Biochemist: The site on this DUF5004 domain-containing protein from Salegentibacter mixes exposed hydrophobic side chains with charges of both signs. How does a small helical binder cover the greasy parts while satisfying the polar ones?

The target is: MIKIFNLRKTFFAAGLMLLLGSCEPSNDDIAAVNISQTNLTVIDRDAMVGEWQLTTMQADTLVDLNGDGLGHVNILEETTCFDTMGITFNEDGTFSTVNSKLDFNYGVNADEFKCLSGRTDHGTWDVENDELILNLEINGEVYTDRKLIDKDTDTFGFDVSKFESSQYVDDPGDSHASHILVLAVEYTRVN

The starting minibinder, our first reference, is: QSLGSVHMTKEEFKDRMKEHKELVKILEDAKANPGTMSDEEIEFLEDIIRVMLDNLLWAAQMQ

Predicted structure:
């Protein structure tokens, strides 16, 4: 799967190579420049082992869910709903997660977001190059999820597409509630 | 629009499980036969599959 947008790293690489590539020599430098400007990161599987906590959930807009009149782009500053979200990757190839969601209910009371929390998932995991692979089981059947991740020493994260955003914050549809898109998440190592 | 509710009857859950499997098979066939879907269509199908899986995981916890 080819992922398009680590634009900042790609931009810096392109900028540097333009400075060098316009000079010399044409053949090897052109090959070395490699206009793909992809980050060809191979993630060490063993570096994923451990406990990780969600620390960033970036929205497309300033969010004020706690009603204090102060909006934040990091949704975690506006609600406690995601405070328990984390992932543990075990050396034996198993994983566990705790997940949350801001669920939107059209309702008898009022249209509003409600926190669903405490969903635990279990399965097996692996890393292939820069893809995190999760194998999850529902009623004895295995389902595979693949995510392109960006990893640093003590963090990893991934982009969230428009459709995937509803996994974290439900789409309120035609209601008066705010439309919030989650654009990216980041996890930080606890252990 | 909405990709479905996490609140399902047992019969709805079975139907969604079947639909999810069918979409996964469509995705696998598209990947095995390059050129039948564009990269953008494949990414869109992958997104749908992930959201359906997430809804199924919530629904399974509620059963």

Structural biologist: We can compare binder mutations against the reference, which is always the best design so far. All structures and binding effects here are predicted by computation, not measured in a laboratory.

Biochemist: What does L57F do?

Structural biologist: Leu57, in the binder's second helix, rests against target Arg119, Asp121 and Ile138. The mutant is expected to be a much weaker binder. It has no reliable placement, perhaps because a rigid ring needs more room than this spot offers.

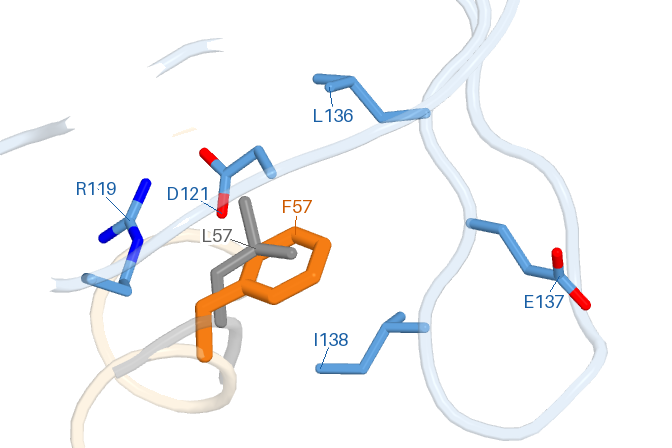
L57F near target Arg119, Asp121 and Ile138, with the old side chain gray, the new one orange and target residues blue. Only one of the repeated predictions is pictured each time, with dashes for its possible hydrogen bonds; only those that persist from model to model count as bonds in the text.

Biochemist: And H7K+H20Y+R50E+D54W?

Structural biologist: His7 grazes target Asp103, and His20 touches target Tyr143. Arg50 forms salt bridges with target Asp145 and Glu164, as Asp54 does with target Arg119. The set is predicted to weaken binding severely. Its placement is uncertain, but putting glutamate between acids is one plausible cause.

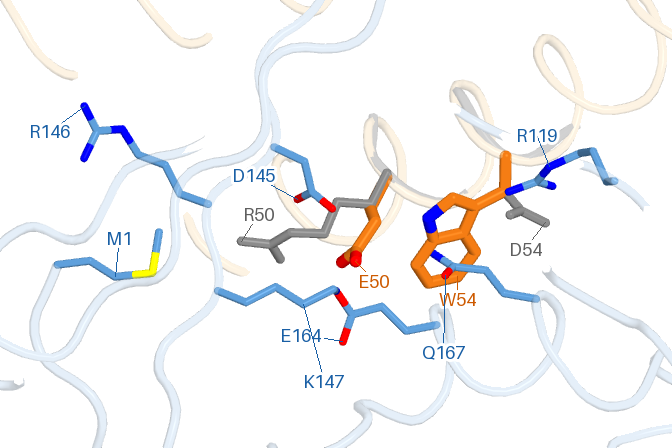
R50E and D54W, overlaid on the earlier pose, near target Arg119, Asp145 and Glu164.

Biochemist: What about V6I+D47L?

Structural biologist: Loop residue Val6 skims target Lys101, Asp103 and Leu116. Asp47 hydrogen-bonds to target Ser161 but lies near the target's like-charged Glu164. The pair is predicted to be neutral, so the reference stays. Ile6 meets target Asp103, and Leu47 meets target Phe163 and Glu164. Relief of repulsion may be offset by losing the hydrogen bond.

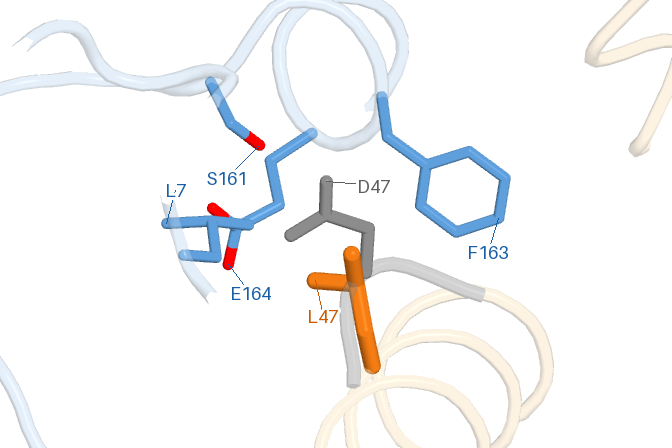
D47L beside target Ser161, Phe163 and Glu164.

Biochemist: How does V6I+H7Y+D54S+L57A fare?

Structural biologist: Val6 and His7 only brush the target, while Asp54 and Leu57 both engage its Arg119. This design is predicted to bind more tightly and becomes the reference. Tyr7 hydrogen-bonds to target Asp103, Ser54 replaces the salt bridge with a hydrogen bond, and Ala57 still touches target Arg119. Smaller side chains may let the helix settle better, though no single mutation can be credited.

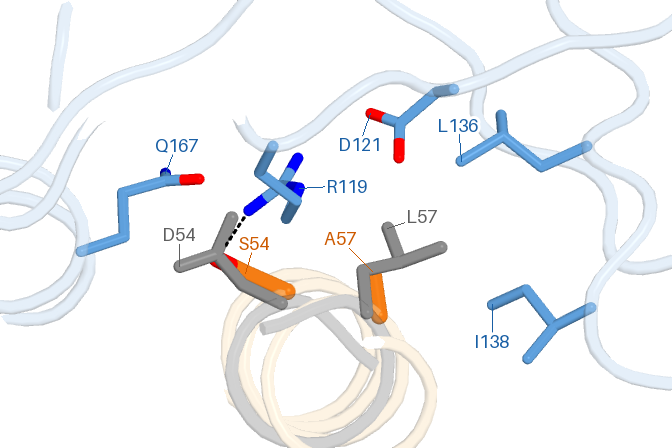
L57A and D54S near target Arg119, Ile138 and Gln167.

Biochemist: What happens with E40R+R50D+Q61R+M62H?

Structural biologist: Glu40 and Met62 make little contact. Arg50 bridges the target's acids, and Gln61 hydrogen-bonds to the backbone of target Gly118 and Thr120. The combination is predicted to be strongly deleterious. Asp50 pairs with target Lys147 but faces target Asp145 and Glu164, so repulsion probably contributes. Arg61 also loses the bond to target Thr120.

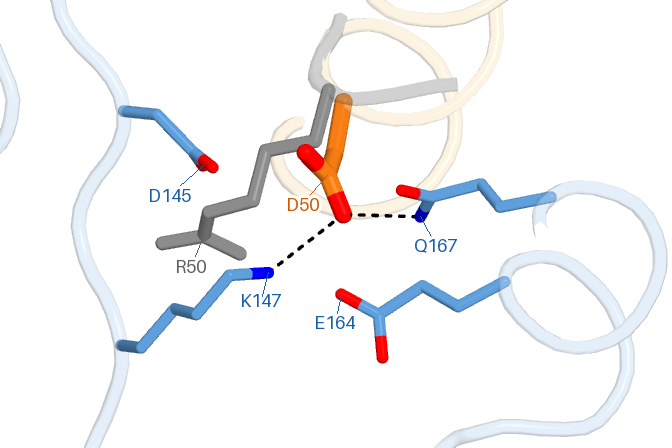
R50D near target Asp145, Lys147 and Glu164, with the old binder overlaid on the new pose.

Biochemist: And L56Y+A60I?

Structural biologist: Both original residues lie at the fringe, just reaching target Ile138. The variant is predicted to bind far more weakly. Neither larger side chain gains a firm contact, and binder Tyr7 loses its hydrogen bond as the pose moves. The added bulk may displace the helix.

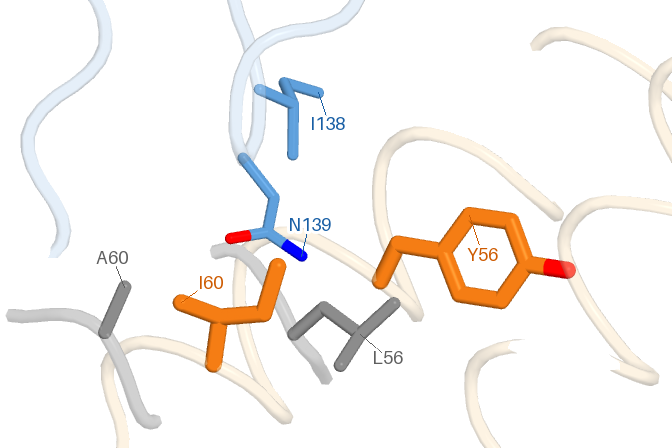
L56Y and A60I near target Ile138 and Asn139.

Biochemist: What does I6Y do alone?

Structural biologist: Ile6 lightly touches target Lys101 and Leu116. The mutation is predicted to weaken binding greatly. Tyr6 leans on target Leu116, but its binder neighbor Tyr7 lets go of target Asp103. The new contact seems to come at the expense of a more useful one.

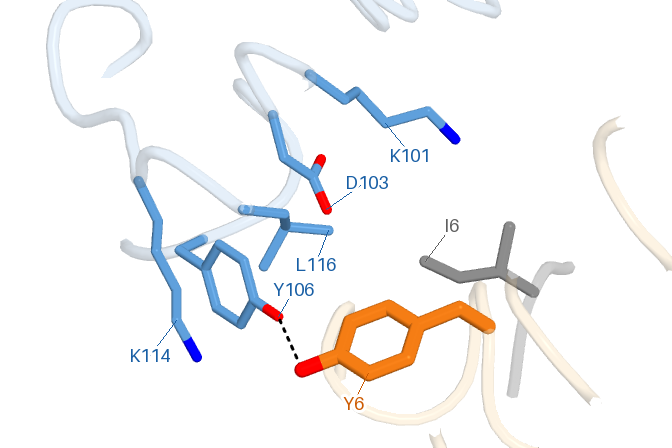
I6Y near target Lys101, Asp103 and Leu116.

Biochemist: How about W58Q+Q61R?

Structural biologist: Trp58 spreads across target Asn99, Ser100, Lys101, Leu116, Ser117 and Arg119, while Gln61 bonds to nearby target backbone. We get what is expected to be a far weaker binder, with no dependable pose. Glutamine probably cannot replace the broad indole surface, and Arg61 may also be repelled by target Arg119.

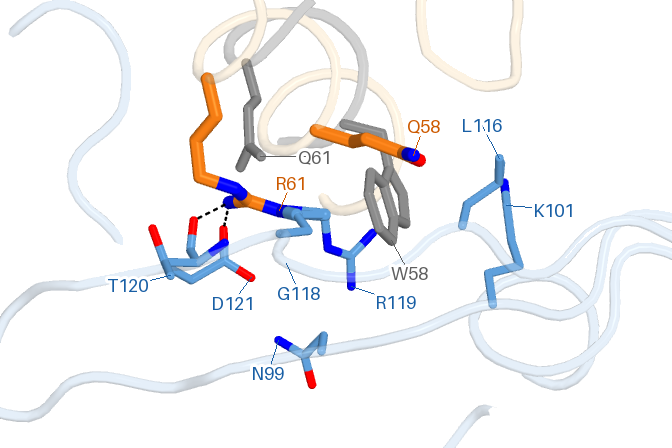
W58Q and Q61R near target Lys101, Leu116 and Arg119.

Biochemist: And D15E?

Structural biologist: Asp15, in the binder's first helix, has no lasting target contact. The mutation is predicted to be neutral and is not kept. Glu15 carries the same charge and likewise stays clear of the target.

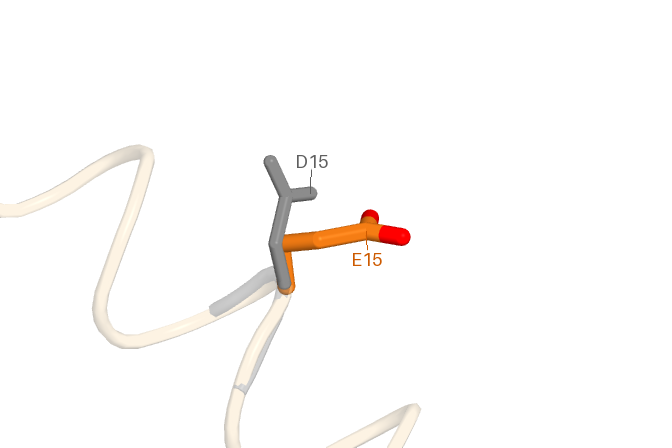
D15E, with the old binder overlaid on the new pose and no target residue close enough to draw.

Biochemist: What comes of D47S+M52I?

Structural biologist: Asp47 bonds to target Ser161 and touches target Phe163 and Glu164, whereas Met52 is off the interface. The pair is predicted to strengthen binding, giving a new reference. Ser47 keeps those contacts without placing a negative charge beside the glutamate. That is the likely benefit, although Ile52, still out of contact, could act indirectly.

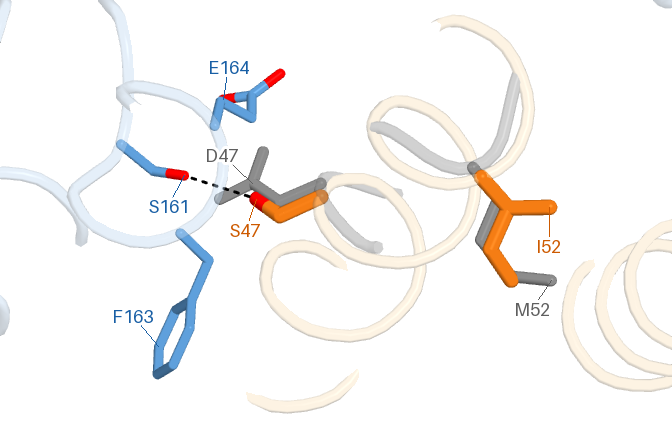
D47S and M52I, with the old binder overlaid on the new pose, and target Ser161, Phe163 and Glu164.

Biochemist: Then F44L+S47D?

Structural biologist: Phe44 lies against target Phe163, and Ser47 bonds to target Ser161. This variant is predicted to bind more weakly. Leu44 still reaches the target's ring, but Asp47 brings back the like charge near target Glu164. This trial alone cannot separate the two effects.

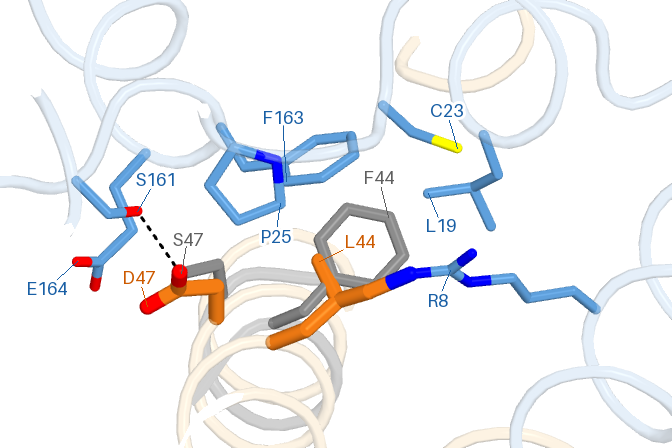
F44L and S47D near target Ser161, Phe163 and Glu164.

Biochemist: What about E22D?

Structural biologist: Glu22 makes no persistent contact with the target. Binding is predicted to be essentially unchanged, and the reference stands. The shorter acid finds no partner either.

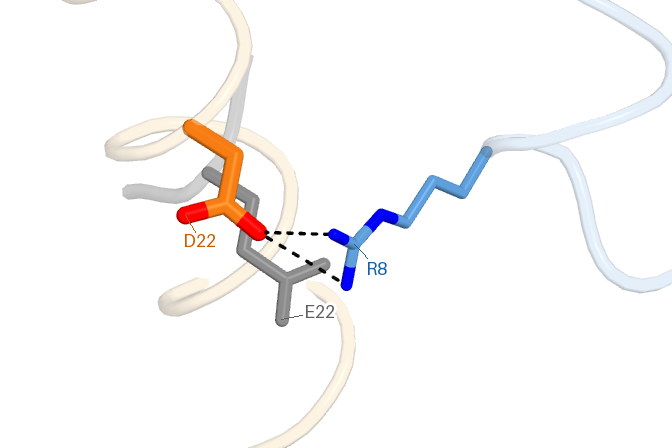
E22D with target Arg8.

Biochemist: And E41D+I48V+S54A+L56E?

Structural biologist: Glu41 and Ile48 lack steady contacts, Ser54 touches target Gln167, and Leu56 grazes target Ile138 and Tyr143. Together the mutations are predicted to be highly deleterious. No trustworthy pose remains to explain why, though losing a hydroxyl and putting a charge near hydrophobic groups are both candidates.

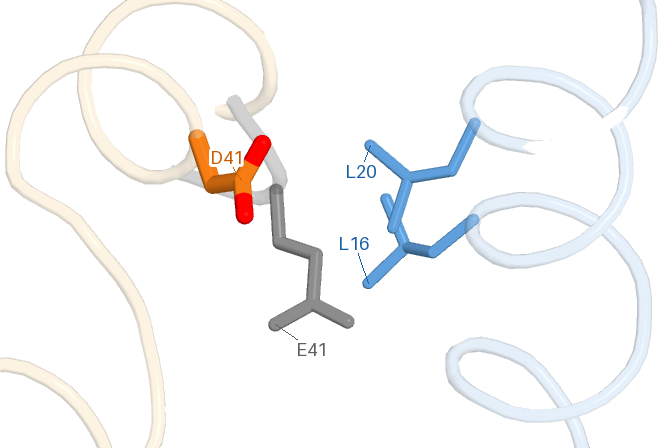
E41D, overlaid on the earlier pose, near target Leu16 and Leu20.

Biochemist: What does F44L do by itself?

Structural biologist: Here too, Phe44 starts against target Phe163. The mutation is predicted to be neutral and is not adopted. Leu44 touches target Phe11 and Phe163, so an aliphatic group seems adequate. That points to Asp47 as the liability in F44L+S47D.

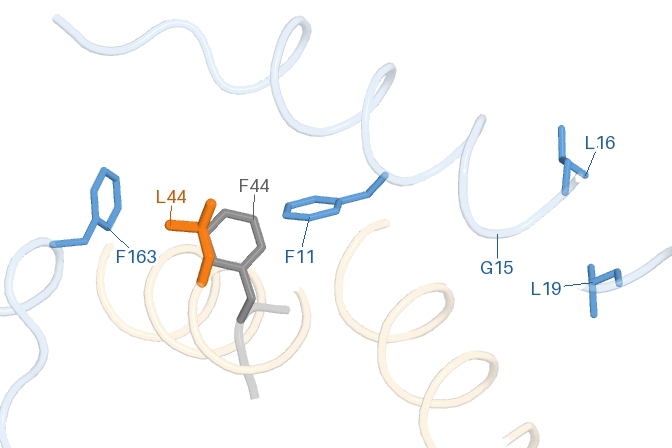
F44L near target Phe11 and Phe163.

Biochemist: How does M17Q fare?

Structural biologist: Met17, in the first helix, lies against target Glu141. The mutation is predicted to be beneficial and joins the reference. Gln17 hydrogen-bonds to target Tyr143, and the shifted pose lets binder Ser47 bond to target Glu164. An amide probably suits this polar edge better than a thioether.

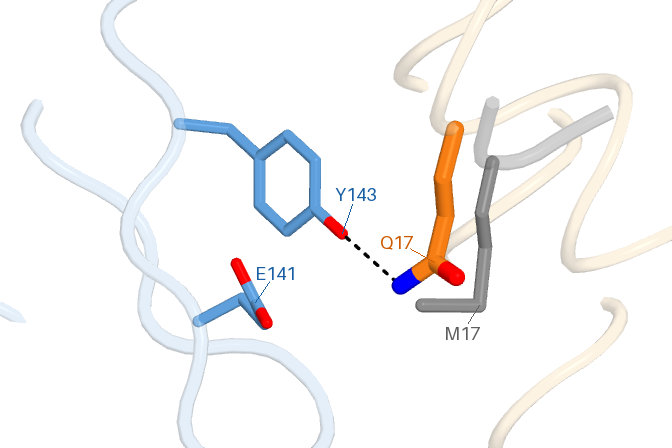
M17Q beside target Glu141 and Tyr143.

Biochemist: And I6L+G35A+M37L+A57M?

Structural biologist: Ile6 skims the target, loop residues Gly35 and Met37 stay clear, and Ala57 touches target Arg119. The result is expected to be a weaker binder. Met57 additionally reaches target Asp121, Leu136 and Ile138, but hydrogen bonds from binder Tyr7, Ser47 and Ser54 are lost. Crowding at 57 would fit the L57F result, though the other mutations may contribute.

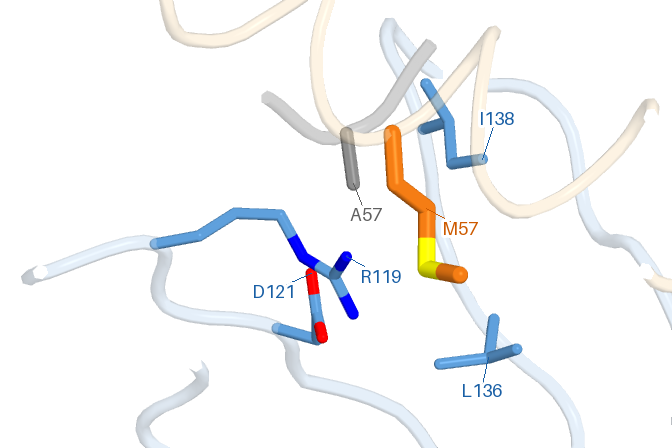
A57M near target Arg119, Asp121, Leu136 and Ile138.

Biochemist: What about L53S?

Structural biologist: Leu53 nestles against target Leu136 and Tyr143. Serine is predicted to weaken binding. It hydrogen-bonds to that tyrosine, but binder Gln17 and His20 lose their hold on the same residue. A hydroxyl apparently cannot make up for leucine's hydrophobic cover.

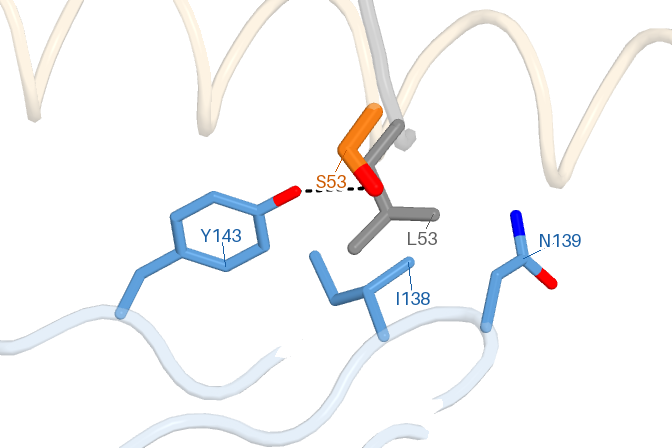
L53S near target Ile138 and Tyr143, with the old binder overlaid on the new pose.

Biochemist: Which design comes out best overall?

Structural biologist: The one carrying V6I+H7Y+M17Q+D47S+M52I+D54S+L57A. It has a confidently modelled interface and is predicted to bind much more tightly than the start.

Its sequence is: QSLGSIYMTKEEFKDRQKEHKELVKILEDAKANPGTMSDEEIEFLESIIRVILSNLAWAAQMQ

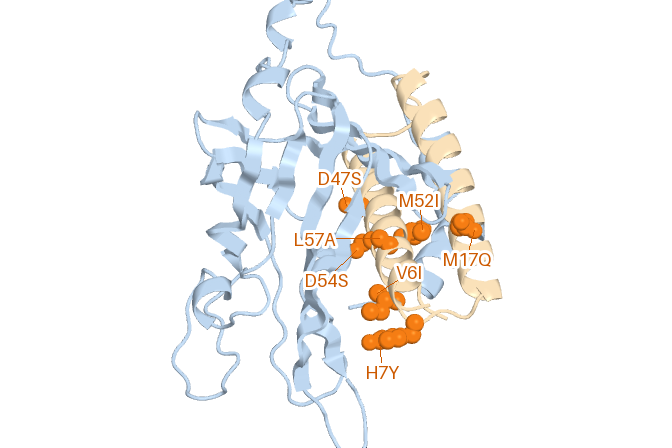
The final complex, with the target pale blue, the binder pale orange and side chains that differ from the start as orange spheres.

Biochemist: So what does this target want from a binder?

Structural biologist: The predictions favor hydrophobic cover from binder Leu53 over target Leu136 and Tyr143, and from phenylalanine or leucine at 44 against target Phe163. The best design also retains Trp58 across the target's strands, Arg50 between target Asp145 and Glu164, and Gln61 against target backbone, although these change only in combinations.

Around them, the predictions favor uncharged hydrogen-bonding groups: binder Tyr7 for target Asp103, Gln17 for target Tyr143, Ser47 for target Ser161 and Glu164, and Ser54 for target Arg119, with a small alanine at 57. They disfavor acids at binder positions 47 and 50, rings at 6 and 57, and probably extra bulk around 56 and 60. An added contact is no bargain if it displaces those already in place.